Researcher: The target is a GAF domain-containing protein from a Planctomycetota bacterium, possibly just one domain of it: MILQANLPTYHAVEQFVLSTLCEAERLDTGSTPMFAMPLTRSGQVCGLLFEIQGPRRLRKQAVWTPEENRILFYDASGRRYLEARLSQGPGVSELRQRLGASTNAA

The starting design is an 84-residue minibinder: MTREIKILLIYKDPDGDEYLKNFTVEVPEDASKATLKEKLREVFEDFLEKNPGITVEIFFVNNPGSTEEDEKAVAEVFEEVERR

Where do they meet?

Modeller: All structures and outcomes here are computed, not measured. The binder's third strand and following loop pair backbones with target P38 and T40, placing binder F59 against target L39, R41 and C46. Its second strand pairs with target G78 and R80. Binder L8 lies against target L39 and L49, while E71, on the binder's second helix, hydrogen-bonds to target T40 and G43.

Researcher: True or false: E18→D/E68→S would outperform the starting design, our running best.

Modeller: False, they are predicted to tie, so the running best stays. The shorter D18 keeps its salt bridge to target R80 but loses the hydrogen bond to target Y74. Binder position 68 has no lasting contact either way.

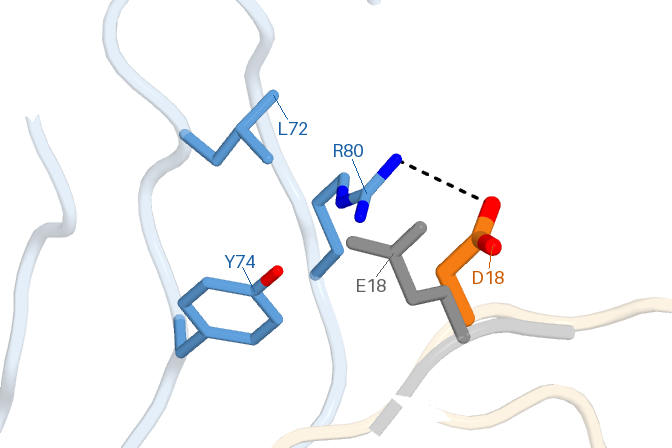
E18→D near target L72, Y74 and R80, with old side chains gray, new ones orange and target residues blue. Each close-up shows one of several predicted models, with close polar atoms joined by dashes; the description keeps to bonds found in a majority of the models.

Researcher: Does E18→D/Y19→Q/N22→Y/E68→D weaken or strengthen the grip?

Modeller: It weakens the predicted grip greatly. Binder Y22 rests on target L49, giving up the hydrogen bond N22 made to target Q61. Q19 still meets target R79, but without a ring. Since E18→D appeared in a tie, the other mutations are likelier causes.

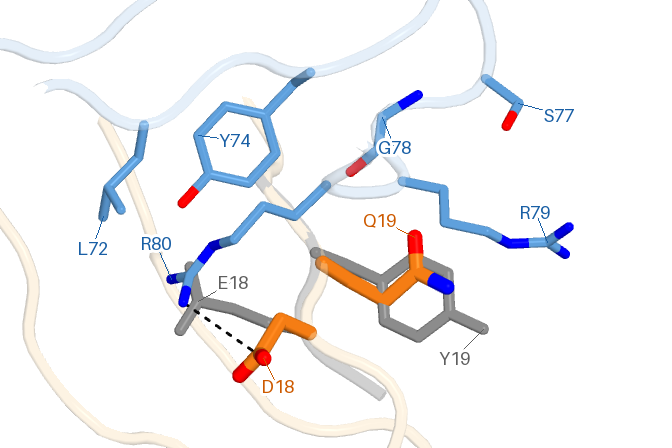
E18→D and Y19→Q beside target Y74, G78, R79 and R80.

Researcher: Would D17→R/E71→A strengthen binding?

Modeller: No, predicted binding stays roughly where it was. Binder R17 replaces a salt bridge to target R79 with contact between like charges, and A71 drops the hydrogen bonds to target T40 and G43. Binder N62 gains one to T40, which may compensate.

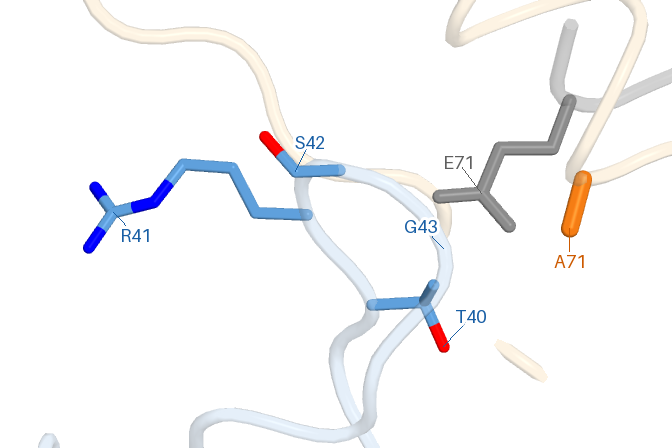
E71→A beside target T40, R41, S42 and G43.

Researcher: True or false: N22→Q/N62→H would outperform the running best.

Modeller: False, it is predicted to underperform. Binder H62 preserves the backbone bond to target P38, but the longer Q22 loses the hydrogen bond to target Q61. Asparagine's reach may suit that spot, though neither mutation is isolated.

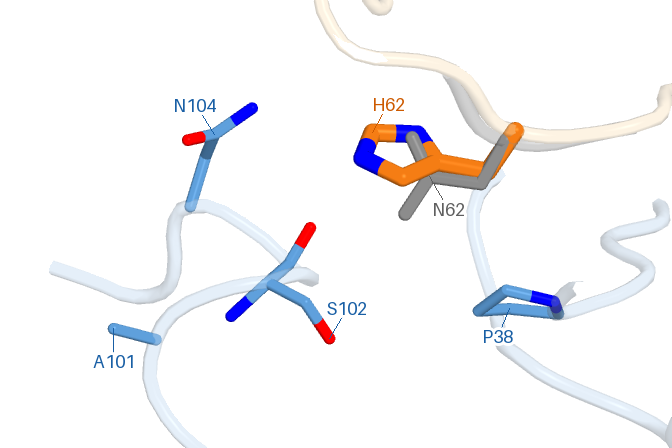
N62→H with target P38, A101, S102 and N104.

Researcher: Does Y19→L/F59→E/F60→I/E71→N loosen or tighten the hold?

Modeller: It loosens it sharply in the prediction. Binder E59 abandons the ring's contacts with target L39 and C46, I60 loses the backbone pairing with target T40, and N71 loses its hydrogen bonds. A charge probably suits that largely nonpolar patch poorly, but much changes at once.

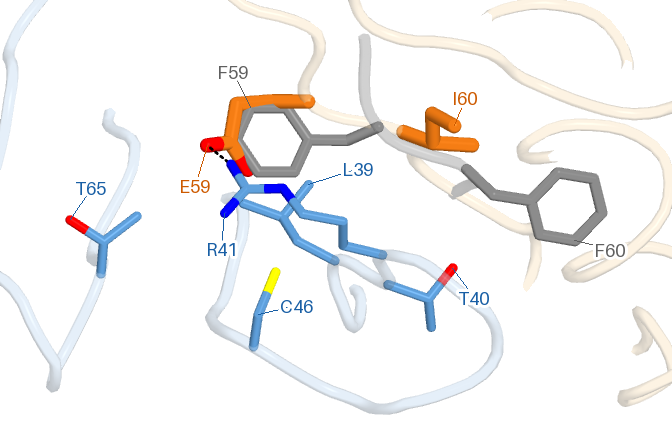
F59→E and F60→I near target L39, T40, R41, C46 and T65.

Researcher: Would Y19→A/F60→I improve the grip?

Modeller: No, the modelled grip is far weaker. Binder A19 only grazes target R79, where tyrosine lay against it. I60 touches target L39 and T40, but the backbone pairing with T40 is gone again. Either loss could matter.

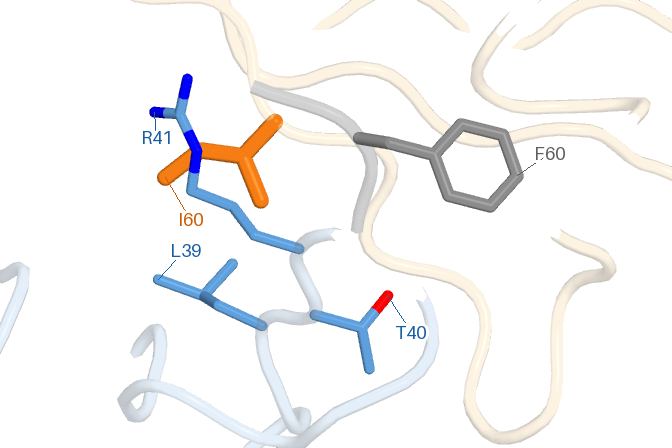
F60→I near target L39, T40 and R41, with the old binder laid onto the new pose.

Researcher: True or false: I10→R/D17→E/Y19→H/I58→L would beat the running best.

Modeller: False, a tie is predicted. Binder R10 leaves target V63 for a salt bridge with target E68, but also nears the like-charged target R70, so the effects may cancel. Binder E17 keeps the salt bridge to target R79, and H19 still offers that arginine a ring.

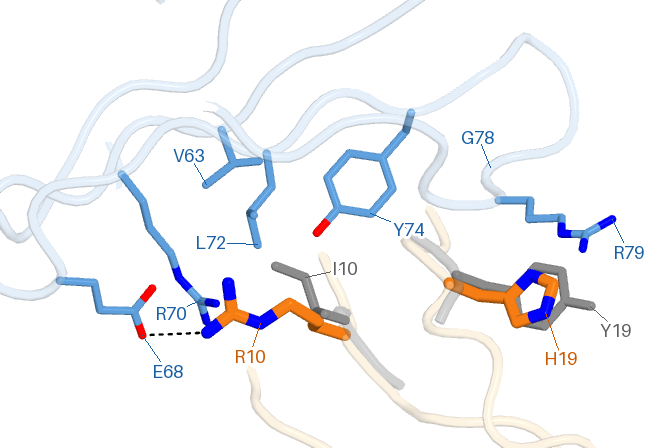
I10→R and Y19→H among target V63, E68, R70, L72, Y74 and R79.

Researcher: Does I10→M/N62→F weaken or strengthen binding?

Modeller: Neither, predicted binding is essentially unchanged. Binder M10 touches target L72 as well as V63. F62 reaches target M37, L39 and L49 but gives up the backbone bond to target P38, so extra nonpolar contact brings no net gain.

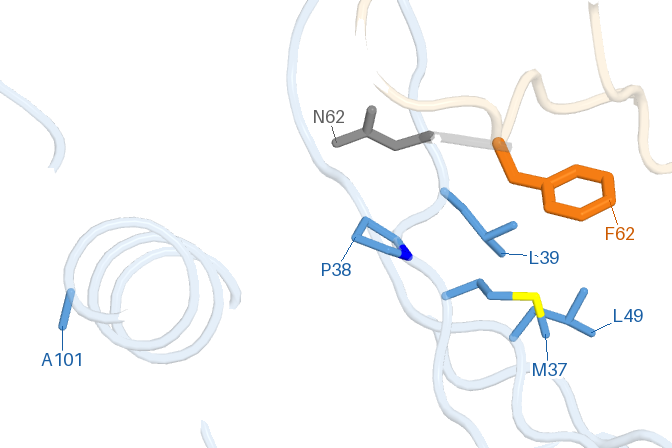
N62→F with target M37, P38, L39 and L49.

Researcher: Would D17→L/L20→F/F59→Y/F60→V strengthen the hold?

Modeller: No, it is predicted to weaken it greatly. Binder Y59 and V60 preserve the old contacts, while L17 loses the salt bridge to target R79. F20 spreads across target L49, Q61 and V63, as binder L8 loses L49 and binder N22 loses its bond to Q61. The larger ring may crowd out its neighbours.

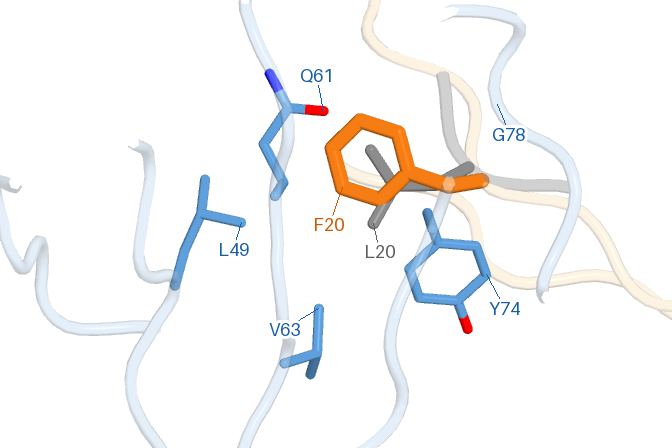
L20→F among target L49, Q61, V63, Y74 and G78.

Researcher: True or false: V61→I/N62→E would outperform the running best.

Modeller: True, it is predicted to, and it becomes the running best. Binder I61 stays on target M37 but leaves L39, and E62 keeps the backbone bond to target P38. Binder F59 gains contact with target T65, and binder E71 with target T40. The strand may seat better, though these small shifts don't clearly explain the gain.

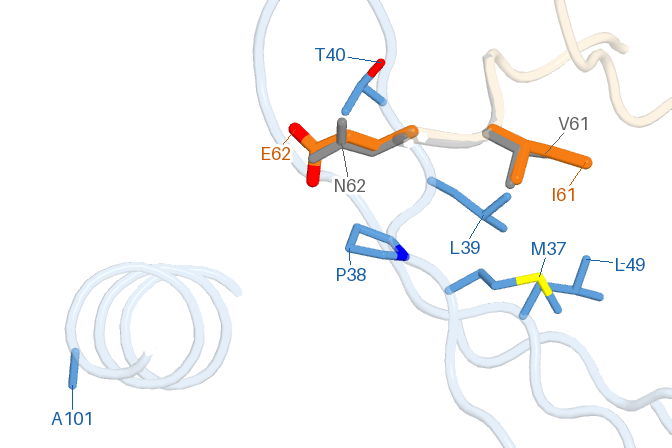
V61→I and N62→E beside target M37, P38, L39, T40 and L49.

Researcher: Does E18→Q/F59→S weaken or strengthen that design's grip?

Modeller: It weakens the predicted grip. Binder Q18 reduces the salt bridge with target R80 to a neutral hydrogen bond. S59 makes a backbone bond to target R41 but cannot cover target L39, C46 and T65 as the ring did. Both losses plausibly contribute.

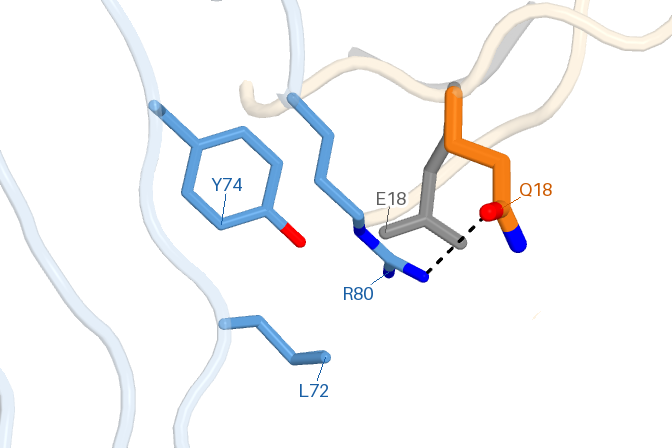
E18→Q near target L72, Y74 and R80.

Researcher: Would L8→W/L20→P/F60→L/E71→K strengthen binding?

Modeller: No, it is predicted to be far worse, and the binder cannot be placed reliably, so its new contacts are unknown. Proline lacks the backbone NH used in strand pairing and could disrupt binder position 20's pairing with target G78. Tryptophan may also be too bulky beside target L39 and L49.

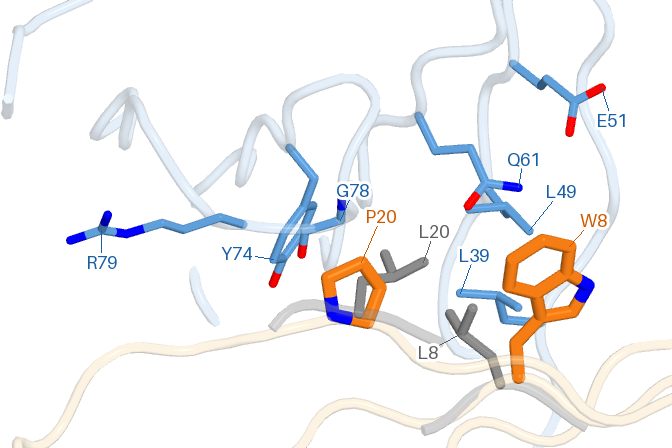
L20→P and L8→W near target L39, L49, Q61, Y74 and G78, with the variant laid onto the earlier design's pose.

Researcher: True or false: L8→V/D17→V/E18→T/E71→A would beat the running best.

Modeller: False, it is expected to underperform. The smaller binder V8 loses target L39 and hardly reaches L49. V17 and T18 forfeit the salt bridges to target R79 and R80, and A71 sheds its hydrogen bonds. E71→A appeared in an earlier tie, which casts more suspicion on the others.

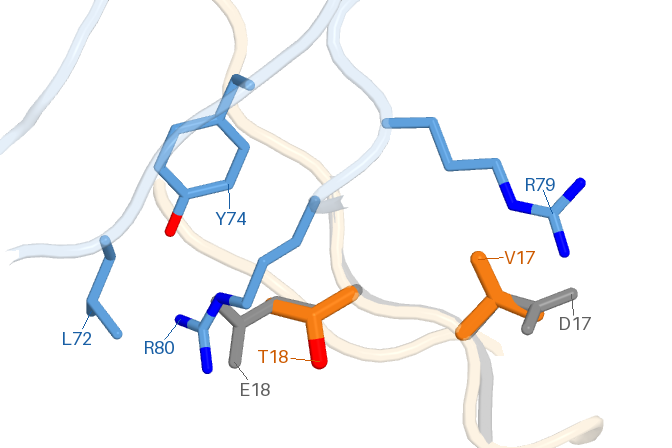
E18→T and D17→V with target L72, Y74, R79 and R80.

Researcher: Does D17→R/L48→Y/F59→Y/A75→E loosen or tighten the hold?

Modeller: It tightens the predicted hold, and this becomes the running best. Binder E75 adds a hydrogen bond to the backbone of target S42, where alanine had no lasting contact. Y59 keeps the ring's contacts, R17 lies against target R79 despite their like charges, and Y48 makes no stable contact. The new bond is a plausible contributor, but no variant isolates it.

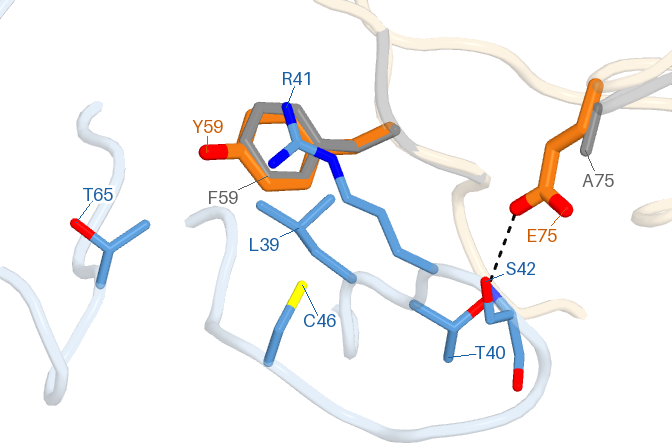
F59→Y and A75→E beside target L39, R41, S42, C46 and T65.

Researcher: Would L8→I/F60→D improve the grip?

Modeller: No, the computed grip is much weaker. Binder I8 keeps target L39 but loses L49. D60 retains the backbone pairing with target T40, so the contacts hardly explain so large a drop. Perhaps the F60 ring supports the binder's own fold.

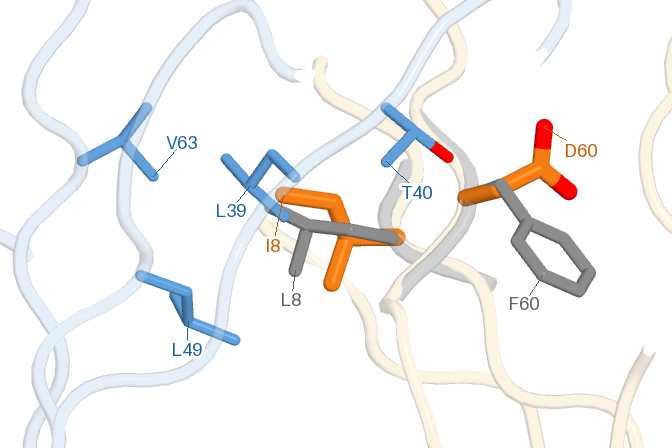
L8→I and F60→D near target L39, T40, L49 and V63.

Researcher: True or false: E57→M/I58→D/F60→Y/E62→F would outperform the running best.

Modeller: False, it is predicted to fall behind. The salt bridge to target R41 passes from binder position 57 to 58, and the backbone pairing with target T40 from 60 to 61. Binder Y60 takes over contact with target L39 from Y59, while F62 loses the bond to target P38. The strand appears to slip out of register.

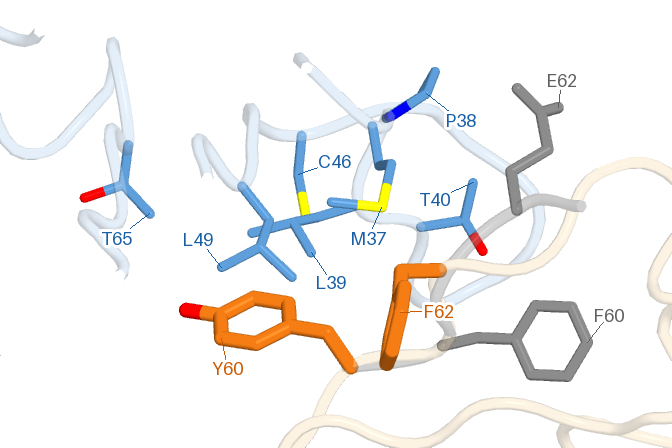
F60→Y and E62→F among target M37, P38, L39, T40, C46 and L49.

Researcher: Does F60→N/I61→V/E71→N/E75→Q weaken or strengthen binding?

Modeller: It weakens predicted binding. Binder N60 keeps the pairing with target T40, and V61 still touches target M37 and L49. However, N71 and Q75 lose the glutamates' hydrogen bonds along target T40 to G43. That loosened helix may be responsible, as may the missing ring at binder position 60.

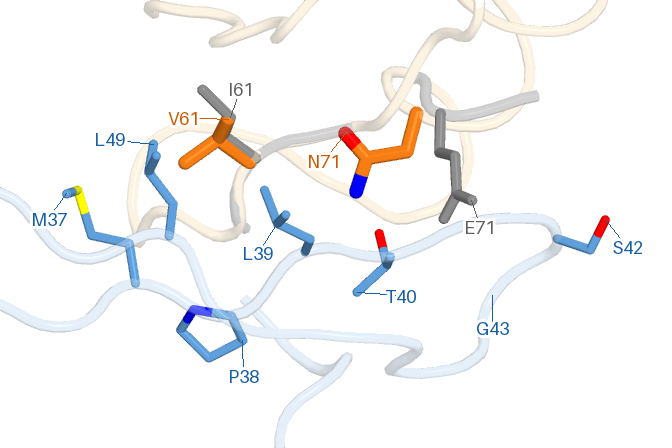
I61→V and E71→N with target M37, T40, S42, G43 and L49.

Researcher: Which design comes out best overall?

Modeller: The one carrying D17→R/L48→Y/F59→Y/V61→I/N62→E/A75→E, which is predicted to bind far better than the start, with a confidently modelled interface: MTREIKILLIYKDPDGREYLKNFTVEVPEDASKATLKEKLREVFEDFYEKNPGITVEIYFIENPGSTEEDEKAVEEVFEEVERR

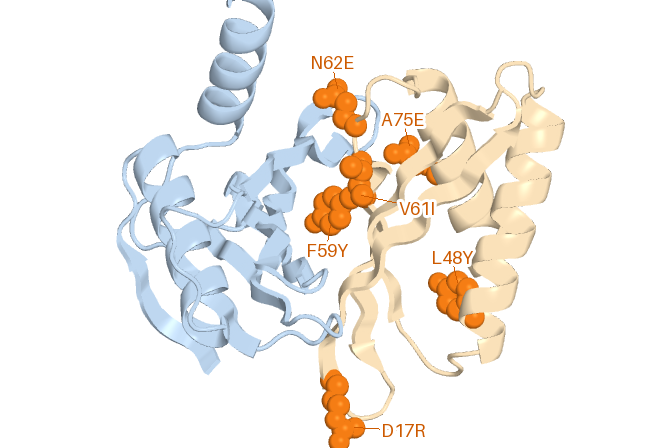
The whole final complex, with the target pale blue, the binder pale orange and side chains that differ from the start as orange spheres.

Researcher: What does this target want from a binder?

Modeller: The predictions favor backbone pairing on both sides of the site: binder 60 and 62 with target T40 and P38, and binder 18 and 20 with target R80 and G78. They favor an aromatic ring at binder 59 over target L39, R41 and C46, leucines at binder 8 and 20, and isoleucine at 61 alongside glutamate at 62. Every variant replacing binder F60 fares worse, though always with other mutations.

On the polar side, they favor an acid at binder 18 for target R80, a ring at 19 against target R79, and asparagine at 22 for target Q61. Glutamates at binder 71 and 75 suit the stretch from target T40 to G43, although 71 was once replaced without net cost. Binder 10 tolerates other long side chains, and 17 accepts either charge.

The predictions argue against proline or extra bulk at binder 20, small or charged residues at 59, and nonpolar additions that displace strand pairing. Because the mutations came in groups, these single-position preferences remain inferences.